# Reading a minibinder interface on a Marinoscillum hydrolase

The target is a lipid-binding hydrolase from Marinoscillum, possibly just one domain of the full protein. The binder is a 65-residue minibinder with two helices.

Target sequence: MKNPIQLLSLCLLTLALFSCSEDPDDVKVVDQKGMLTVDISGTSTMNFEDDTLTAYTHAGLFIVKASDLEENNIWIMMDMTQIDNMIGEHTVARTGAEVQINFNLGDGSNYYSATTGVVTVTKYDETFIKGTFSFDAIDAGDASATISATNGQFESTIY

Starting binder: QKLSEASKEFVEFLRKFMKEIFDAFQELIAFLFRRGFITEEEEDEMKEIMKKSKKEFYKLLKKLQ

Modelled complex:
Amino acid sequence: MKNPIQLLSLCLLTLALFSCSEDPDDVKVVDQKGMLTVDISGTSTMNFEDDTLTAYTHAGLFIVKASDLEENNIWIMMDMTQIDNMIGEHTVARTGAEVQINFNLGDGSNYYSATTGVVTVTKYDETFIKGTFSFDAIDAGDASATISATNGQFESTIY
Amino acid sequence: QKLSEASKEFVEFLRKFMKEIFDAFQELIAFLFRRGFITEEEEDEMKEIMKKSKKEFYKLLKKLQ
Repeated sequence: MKNPIQLLSLCLLTLALFSCSEDPDDVKVVDQKGMLTVDISGTSTMNFEDDTLTAYTHAGLFIVKASDLEENNIWIMMDMTQIDNMIGEHTVARTGAEVQINFNLGDGSNYYSATTGVVTVTKYDETFIKGTFSFDAIDAGDASATISATNGQFESTIY
Repeated sequence: QKLSEASKEFVEFLRKFMKEIFDAFQELIAFLFRRGFITEEEEDEMKEIMKKSKKEFYKLLKKLQ
């Protein structure tokens, strides 16, 4: 029982079996109009631009998820149980804040968790969200691997 | 060269299928952490496992192509 890779493989297989419940993978995304862009600098450097974009609520989290053509992905997760008004400025931190942001490289080389930042929602209703964001983040396994995300913008229809 | 178009279709199916699983696991980890079911250190450990699993999966995909 000292092989964490073996344990993870078992967990992934178990999750895969339970994930066969035909959860529609945001089928409404086909009709979605939106965009997300952000400039990433630091250990990873790119001008991120979405290829796919989804905005939805699940289990009390409002989630904006975007992936680019290289399968790099960003997850903006806003805790609706703590946010009184979606319009406005919301603090990003790993703990103790209304918003969490993760940025992960498609090749699996880095999984960044934001440690500081802000998301500003400028438009929000039952069908649409628009905002801006910026953050600093650290890789899960290597605190010397860091990025800054600047000039973040998003807008999307909501499912 | 005998790996035909059917083999390419299988590789593409497998890539898309595993992407869905990786995305679902990422959402699960984030939810567990946000709700306090796992600690920051446990989240980091799970993310490290995700990194290794994804790297191994893409290595396997390259061998199939």

The site is a face of the target's strands, including Tyr56, Leu61, Ile63, Trp75 and Met77, bordered by loops and a helical stretch near the amino terminus. Each design makes one replacement in the best binder so far, called the reference. All structures and changes in binding described here are predictions, and none has been measured.

## 1. Lys55Arg

What happens when lysine 55, in the binder's second helix, becomes arginine? The design ranks better and becomes the reference. The lysine only grazes the target loop from Asp107 to Ser109, whereas arginine rests against Gly108 and hydrogen-bonds to its backbone. The charge is unchanged, so the gain probably comes from arginine's reach and its broad hydrogen-bonding tip.

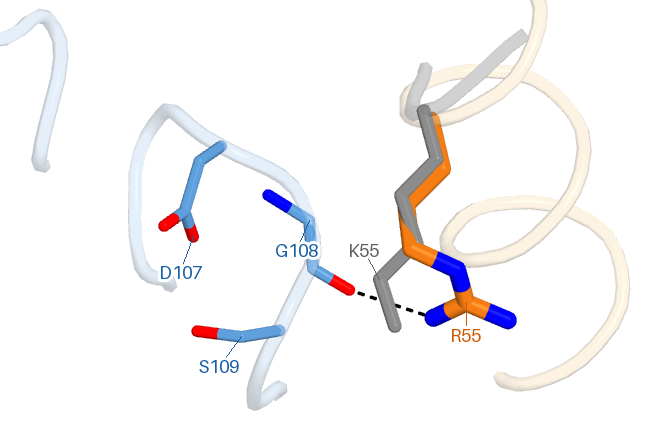
Lys55Arg beside the target's Asp107, Gly108 and Ser109, with the old side chain gray, the new one orange and target residues blue. Only one of the repeated predictions is pictured each time, with dashes for its possible hydrogen bonds; the text follows the consensus of the predictions, so the two can differ.

## 2. Arg34Met

How does methionine fare in place of arginine in the first helix? It scores above the reference and is carried forward. Arginine forms a salt bridge with the target's Asp79 and hydrogen bonds to Gln82 and the Ala97 backbone. Methionine gives these up, keeps contact with Gln100 and settles against Leu61 and Met77. The binder's Phe31 also reaches Leu61. A flexible nonpolar side chain apparently suits this greasy patch better than a charge that must shed water to approach it.

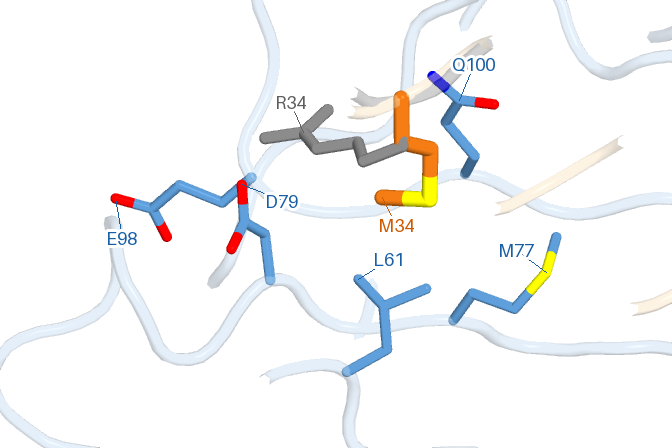
Arg34Met with the target's Leu61, Met77, Asp79 and Gln100, the old binder laid onto the new pose.

## 3. Glu40Arg

What follows from reversing a charge early in the second helix? This design ranks far worse and is dropped. Glutamate lies against the target's Arg94 in a salt bridge, and the replacement puts positive beside positive. The binder's Asp44 loses its own bridge to Arg94, and Phe33 leaves the target's Thr95. Repulsion likely unsettles the whole acidic cluster around that arginine.

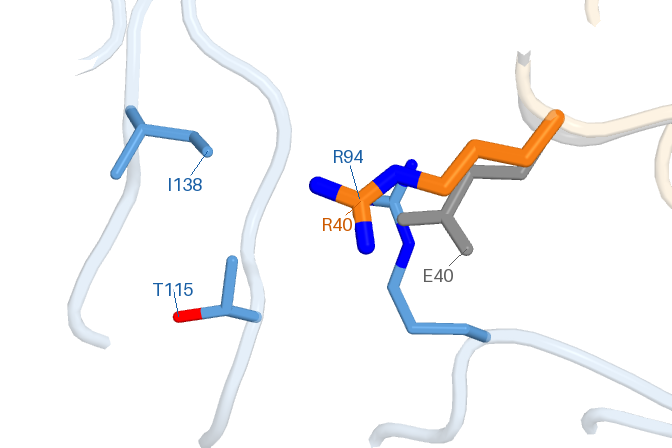
Glu40Arg with the target's Arg94, Thr115 and Ile138, the old binder laid onto the new pose.

## 4. Tyr58Leu

And leucine for tyrosine, late in the second helix? The design ranks better, so it is the new reference. Tyrosine hydrogen-bonds to the target's Glu71, while leucine leans on Asp107. The binder's Lys54 trades a hydrogen bond to the target's Tyr111 for a salt bridge with Glu71. Removing the ring may make room for that pairing, and leucine also sits comfortably in helices.

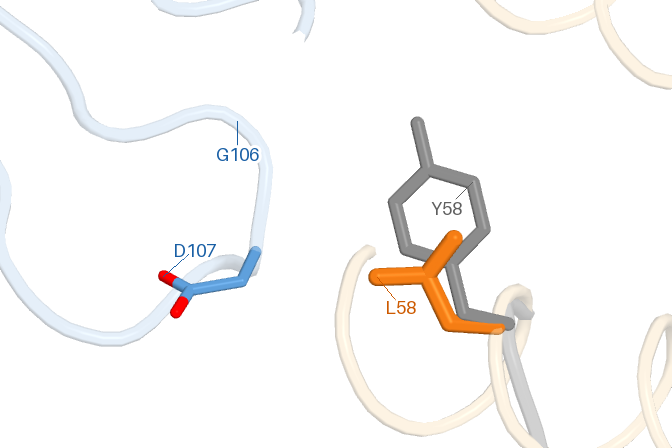
Tyr58Leu near the target's Gly106 and Asp107, the old binder laid onto the new pose.

## 5. Lys51Ile

What does isoleucine do at position 51 of the second helix? It scores far below the reference and is not kept. Lysine runs along the target's Gly108, Asn110 and Tyr111 and forms a salt bridge with Asp139. Isoleucine, short and uncharged, retains only Tyr111. The binder also shifts, and its Arg35 loses a bridge to the target's Asp79, suggesting that the lysine helps position both helices.

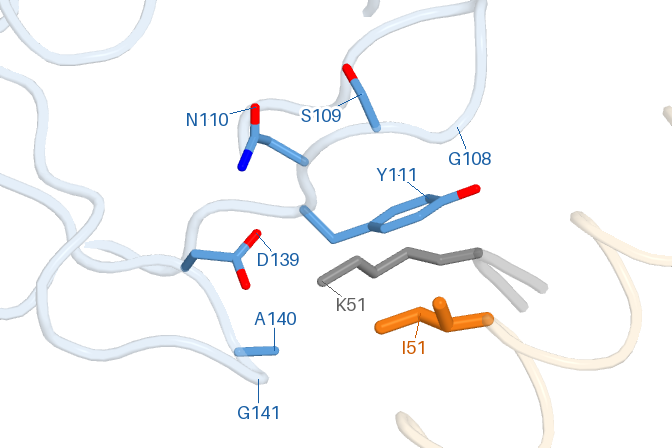
Lys51Ile among the target's Gly108, Asn110, Tyr111 and Asp139.

## 6. Leu58Val

Does shrinking position 58 to valine matter? The design ranks about the same, and leucine stays. Valine merely brushes the target's Gly106 and Asp107, while the binder's Lys54 gains contact with Gly106. Leucine's closer fit against Asp107 therefore seems dispensable, and the earlier gain may owe more to removing tyrosine.

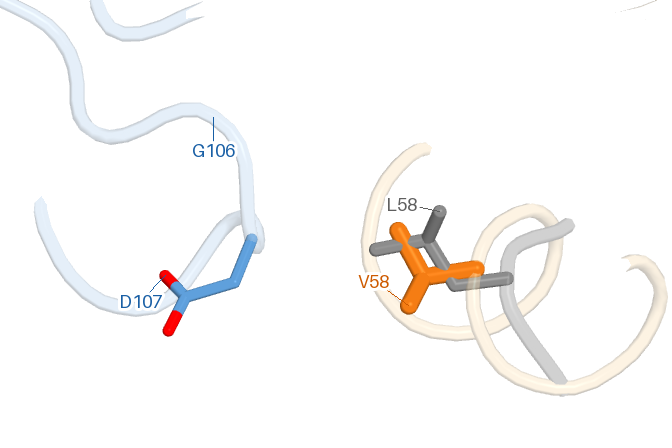
Leu58Val near the target's Gly106 and Asp107.

## 7. Lys51Gln

How does glutamine, polar but neutral, compare with lysine at 51? It ranks far worse, leaving the reference unchanged. Glutamine still touches the target's Gly108 and Tyr111 and adds backbone hydrogen bonds to Gly108 and Ser109. But the Asp139 salt bridge and the Asn110 contact vanish, as does the bridge from the binder's Lys54 to the target's Glu71. Hydrogen bonding seems a poor substitute for charge here.

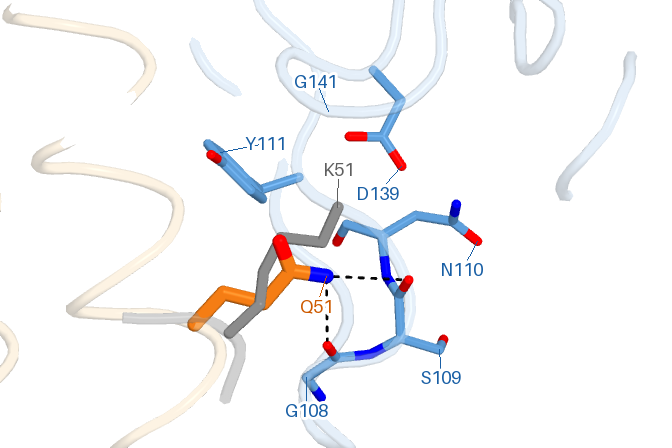
Lys51Gln with the target's Gly108, Ser109, Tyr111 and Asp139.

## 8. Met50Gln

What about glutamine one position earlier, in place of methionine? The design scores level with the reference and is not adopted. Both side chains lie against the target's Tyr111, so a similar length may be enough, whether the tip is polar or not. The binder's Lys47 loses a hydrogen bond to the target's Ser113, while Gln26 gains one to the target's Asn104.

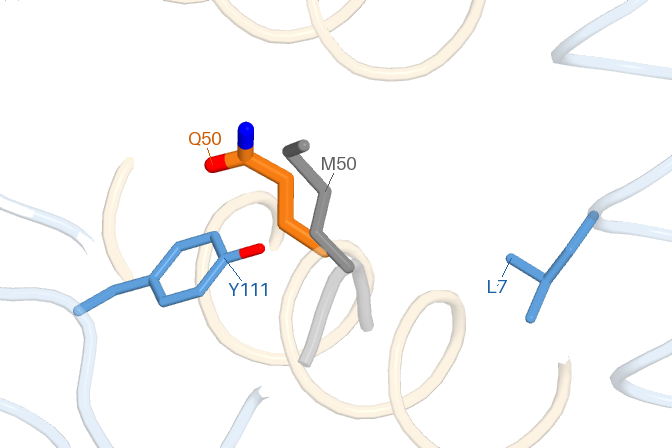
Met50Gln with the target's Leu7 and Tyr111.

## 9. Glu48Thr

What changes when threonine replaces this second-helix glutamate? The ranking hardly moves, and glutamate remains. It hydrogen-bonds to the backbone of the target's Gly141 but sits near the equally negative Asp139. Threonine only skims Ala140 and Gly141. Losing a bond and relieving a repulsion may roughly cancel.

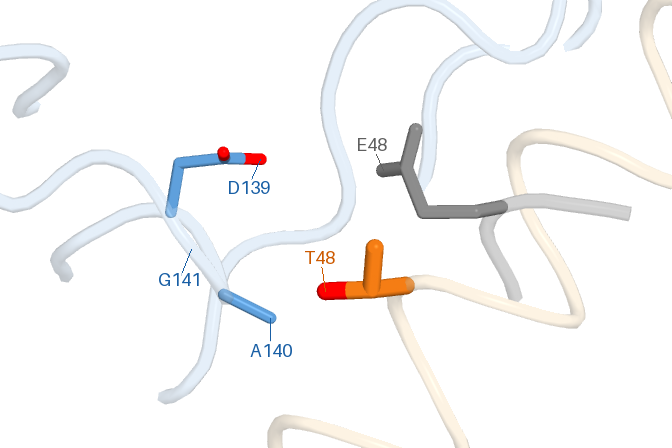
Glu48Thr beside the target's Asp139, Ala140 and Gly141.

## 10. Lys47His

How does histidine do at position 47 of the same helix? It ranks alongside the reference, which stands. Lysine hydrogen-bonds to the target's Asn102 and Ser113 and touches Ala140, but lies near the positive Arg94. Histidine contacts Tyr111 instead. The binder's Gln26 picks up hydrogen bonds to Asn102 and Asn104, possibly offsetting the losses, which include the Lys54 bridge to the target's Glu71.

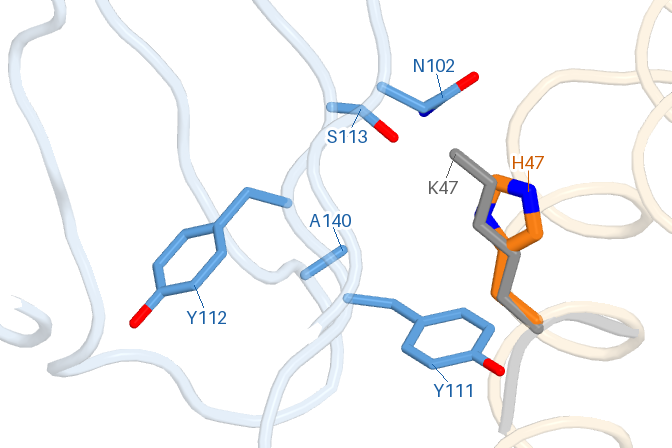
Lys47His with the target's Asn102, Tyr111, Ser113 and Ala140.

## 11. Ile49Tyr

Does an aromatic ring at position 49 make a difference? The design scores about the same and is set aside. Neither isoleucine nor tyrosine holds a lasting contact with the target from this spot on the second helix, which probably explains the tie.

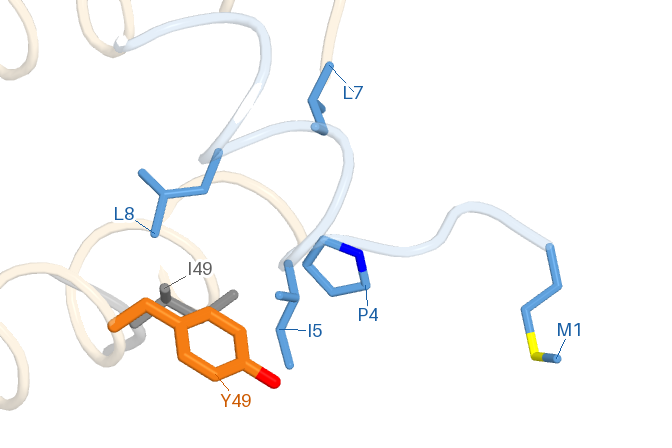
Ile49Tyr with the target's Pro4, Ile5, Leu7 and Leu8.

## 12. Lys51Asp

What does aspartate bring to position 51? The design scores far below the reference, so lysine stays. Aspartate still meets the target's Gly108 and Tyr111, but it loses Asn110 and cannot pair with Asp139. The binder's Glu40 also loses its bridge to the target's Arg94. Nonpolar, neutral polar and acidic replacements all give up the Asp139 pairing, making that the likeliest shared cause.

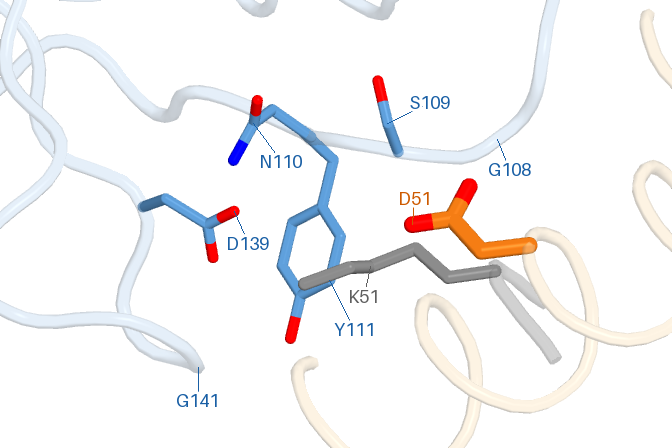
Lys51Asp with the target's Gly108, Asn110, Tyr111 and Asp139.

## 13. Lys47Ala

What if position 47 is trimmed to alanine? The design ranks about even, and the reference holds. Lysine's hydrogen bonds disappear, along with its uneasy closeness to the target's Arg94. The binder shifts, alanine meets Tyr111, and the binder's Gln26 hydrogen-bonds to the target's Asn102, Asn104 and Tyr111. As with histidine, a neighbor appears to compensate.

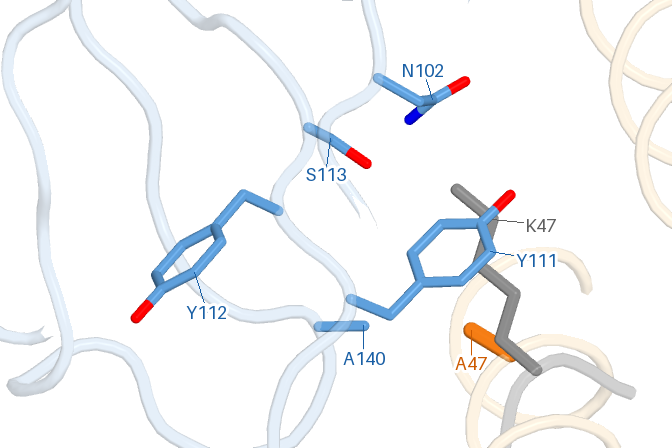
Lys47Ala with the target's Asn102, Tyr111, Ser113 and Ala140.

## 14. Arg15Lys

How does lysine compare with arginine at position 15 of the first helix? They score about equally, and arginine is retained. Arginine makes only glancing contact with the target's Glu71, and lysine has no persistent partner. There seems to be little to lose at this edge of the interface.

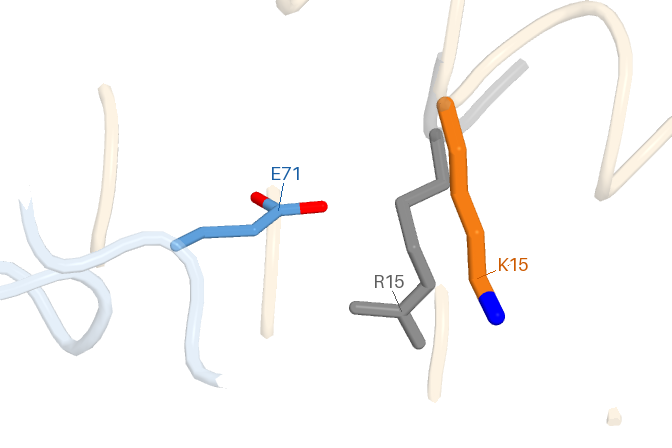
Arg15Lys with the target's Glu71.

## 15. Phe25His

What comes of exchanging this first-helix ring for a smaller, polar one? The ranking is essentially unchanged, so phenylalanine stays. It rests on the target's Cys11, whereas histidine hydrogen-bonds to Ser9 and touches Leu13. The target's amino-terminal stretch apparently accommodates either ring.

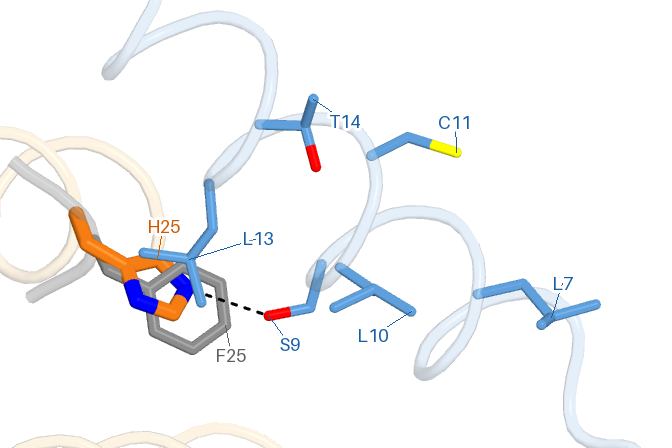
Phe25His with the target's Ser9, Cys11 and Leu13.

## 16. Glu48Asn

And asparagine at position 48? It scores on a par with the reference and is not carried forward. Asparagine preserves the hydrogen bond to the backbone of the target's Gly141, touches Ala140 and removes the negative charge near Asp139. That sounds helpful, and the contacts do not explain the tie. Together with threonine, it suggests that neither the bond nor the repulsion matters much.

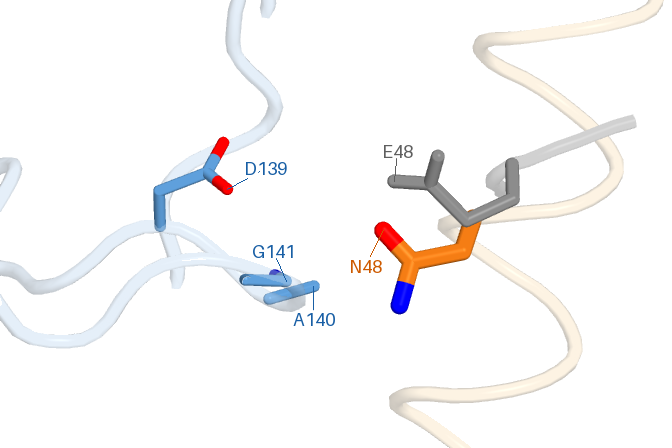
Glu48Asn beside the target's Asp139, Ala140 and Gly141.

## What this target wants

The best design carries Arg34Met/Lys55Arg/Tyr58Leu. It ranks far better than the starting binder, and its interface is predicted with confidence.

Final binder: QKLSEASKEFVEFLRKFMKEIFDAFQELIAFLFMRGFITEEEEDEMKEIMKKSKREFLKLLKKLQ

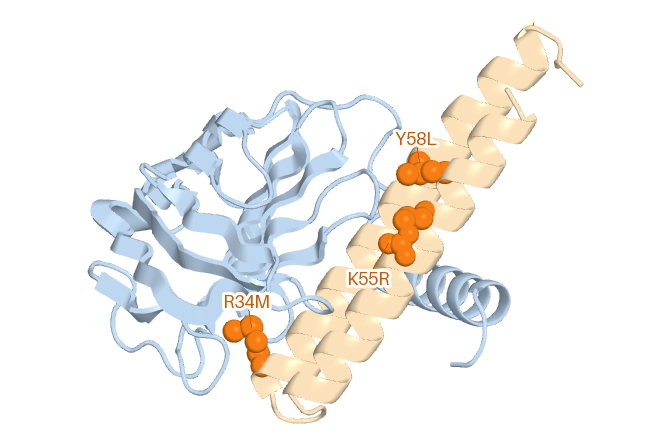
The whole final complex, with the target pale blue, the binder pale orange and the side chains that differ from the start as orange spheres.

On the binder's first helix, the predictions favor nonpolar methionine at 34, facing the target's Leu61 and Met77. Around it, Glu27 hydrogen-bonds to the target's Tyr56 and His58, Phe31 and Phe33 lie against the surface, and Asp23 and Arg35 pair with the target's Lys65 and Asp79. These neighbors are never varied, so their importance is untested.

On the second helix, the predictions favor matched charges: lysine at 51 for the target's Asp139, and glutamate at 40, alongside Glu43 and Asp44, for the target's Arg94. They also prefer arginine at 55, reaching the Gly108 backbone, and leucine or valine over tyrosine at 58. Binder positions 15, 25 and 47 through 50 tolerate the replacements tried. The changes to avoid, by these predictions, are placing a positive charge at 40 and taking the positive charge away from 51.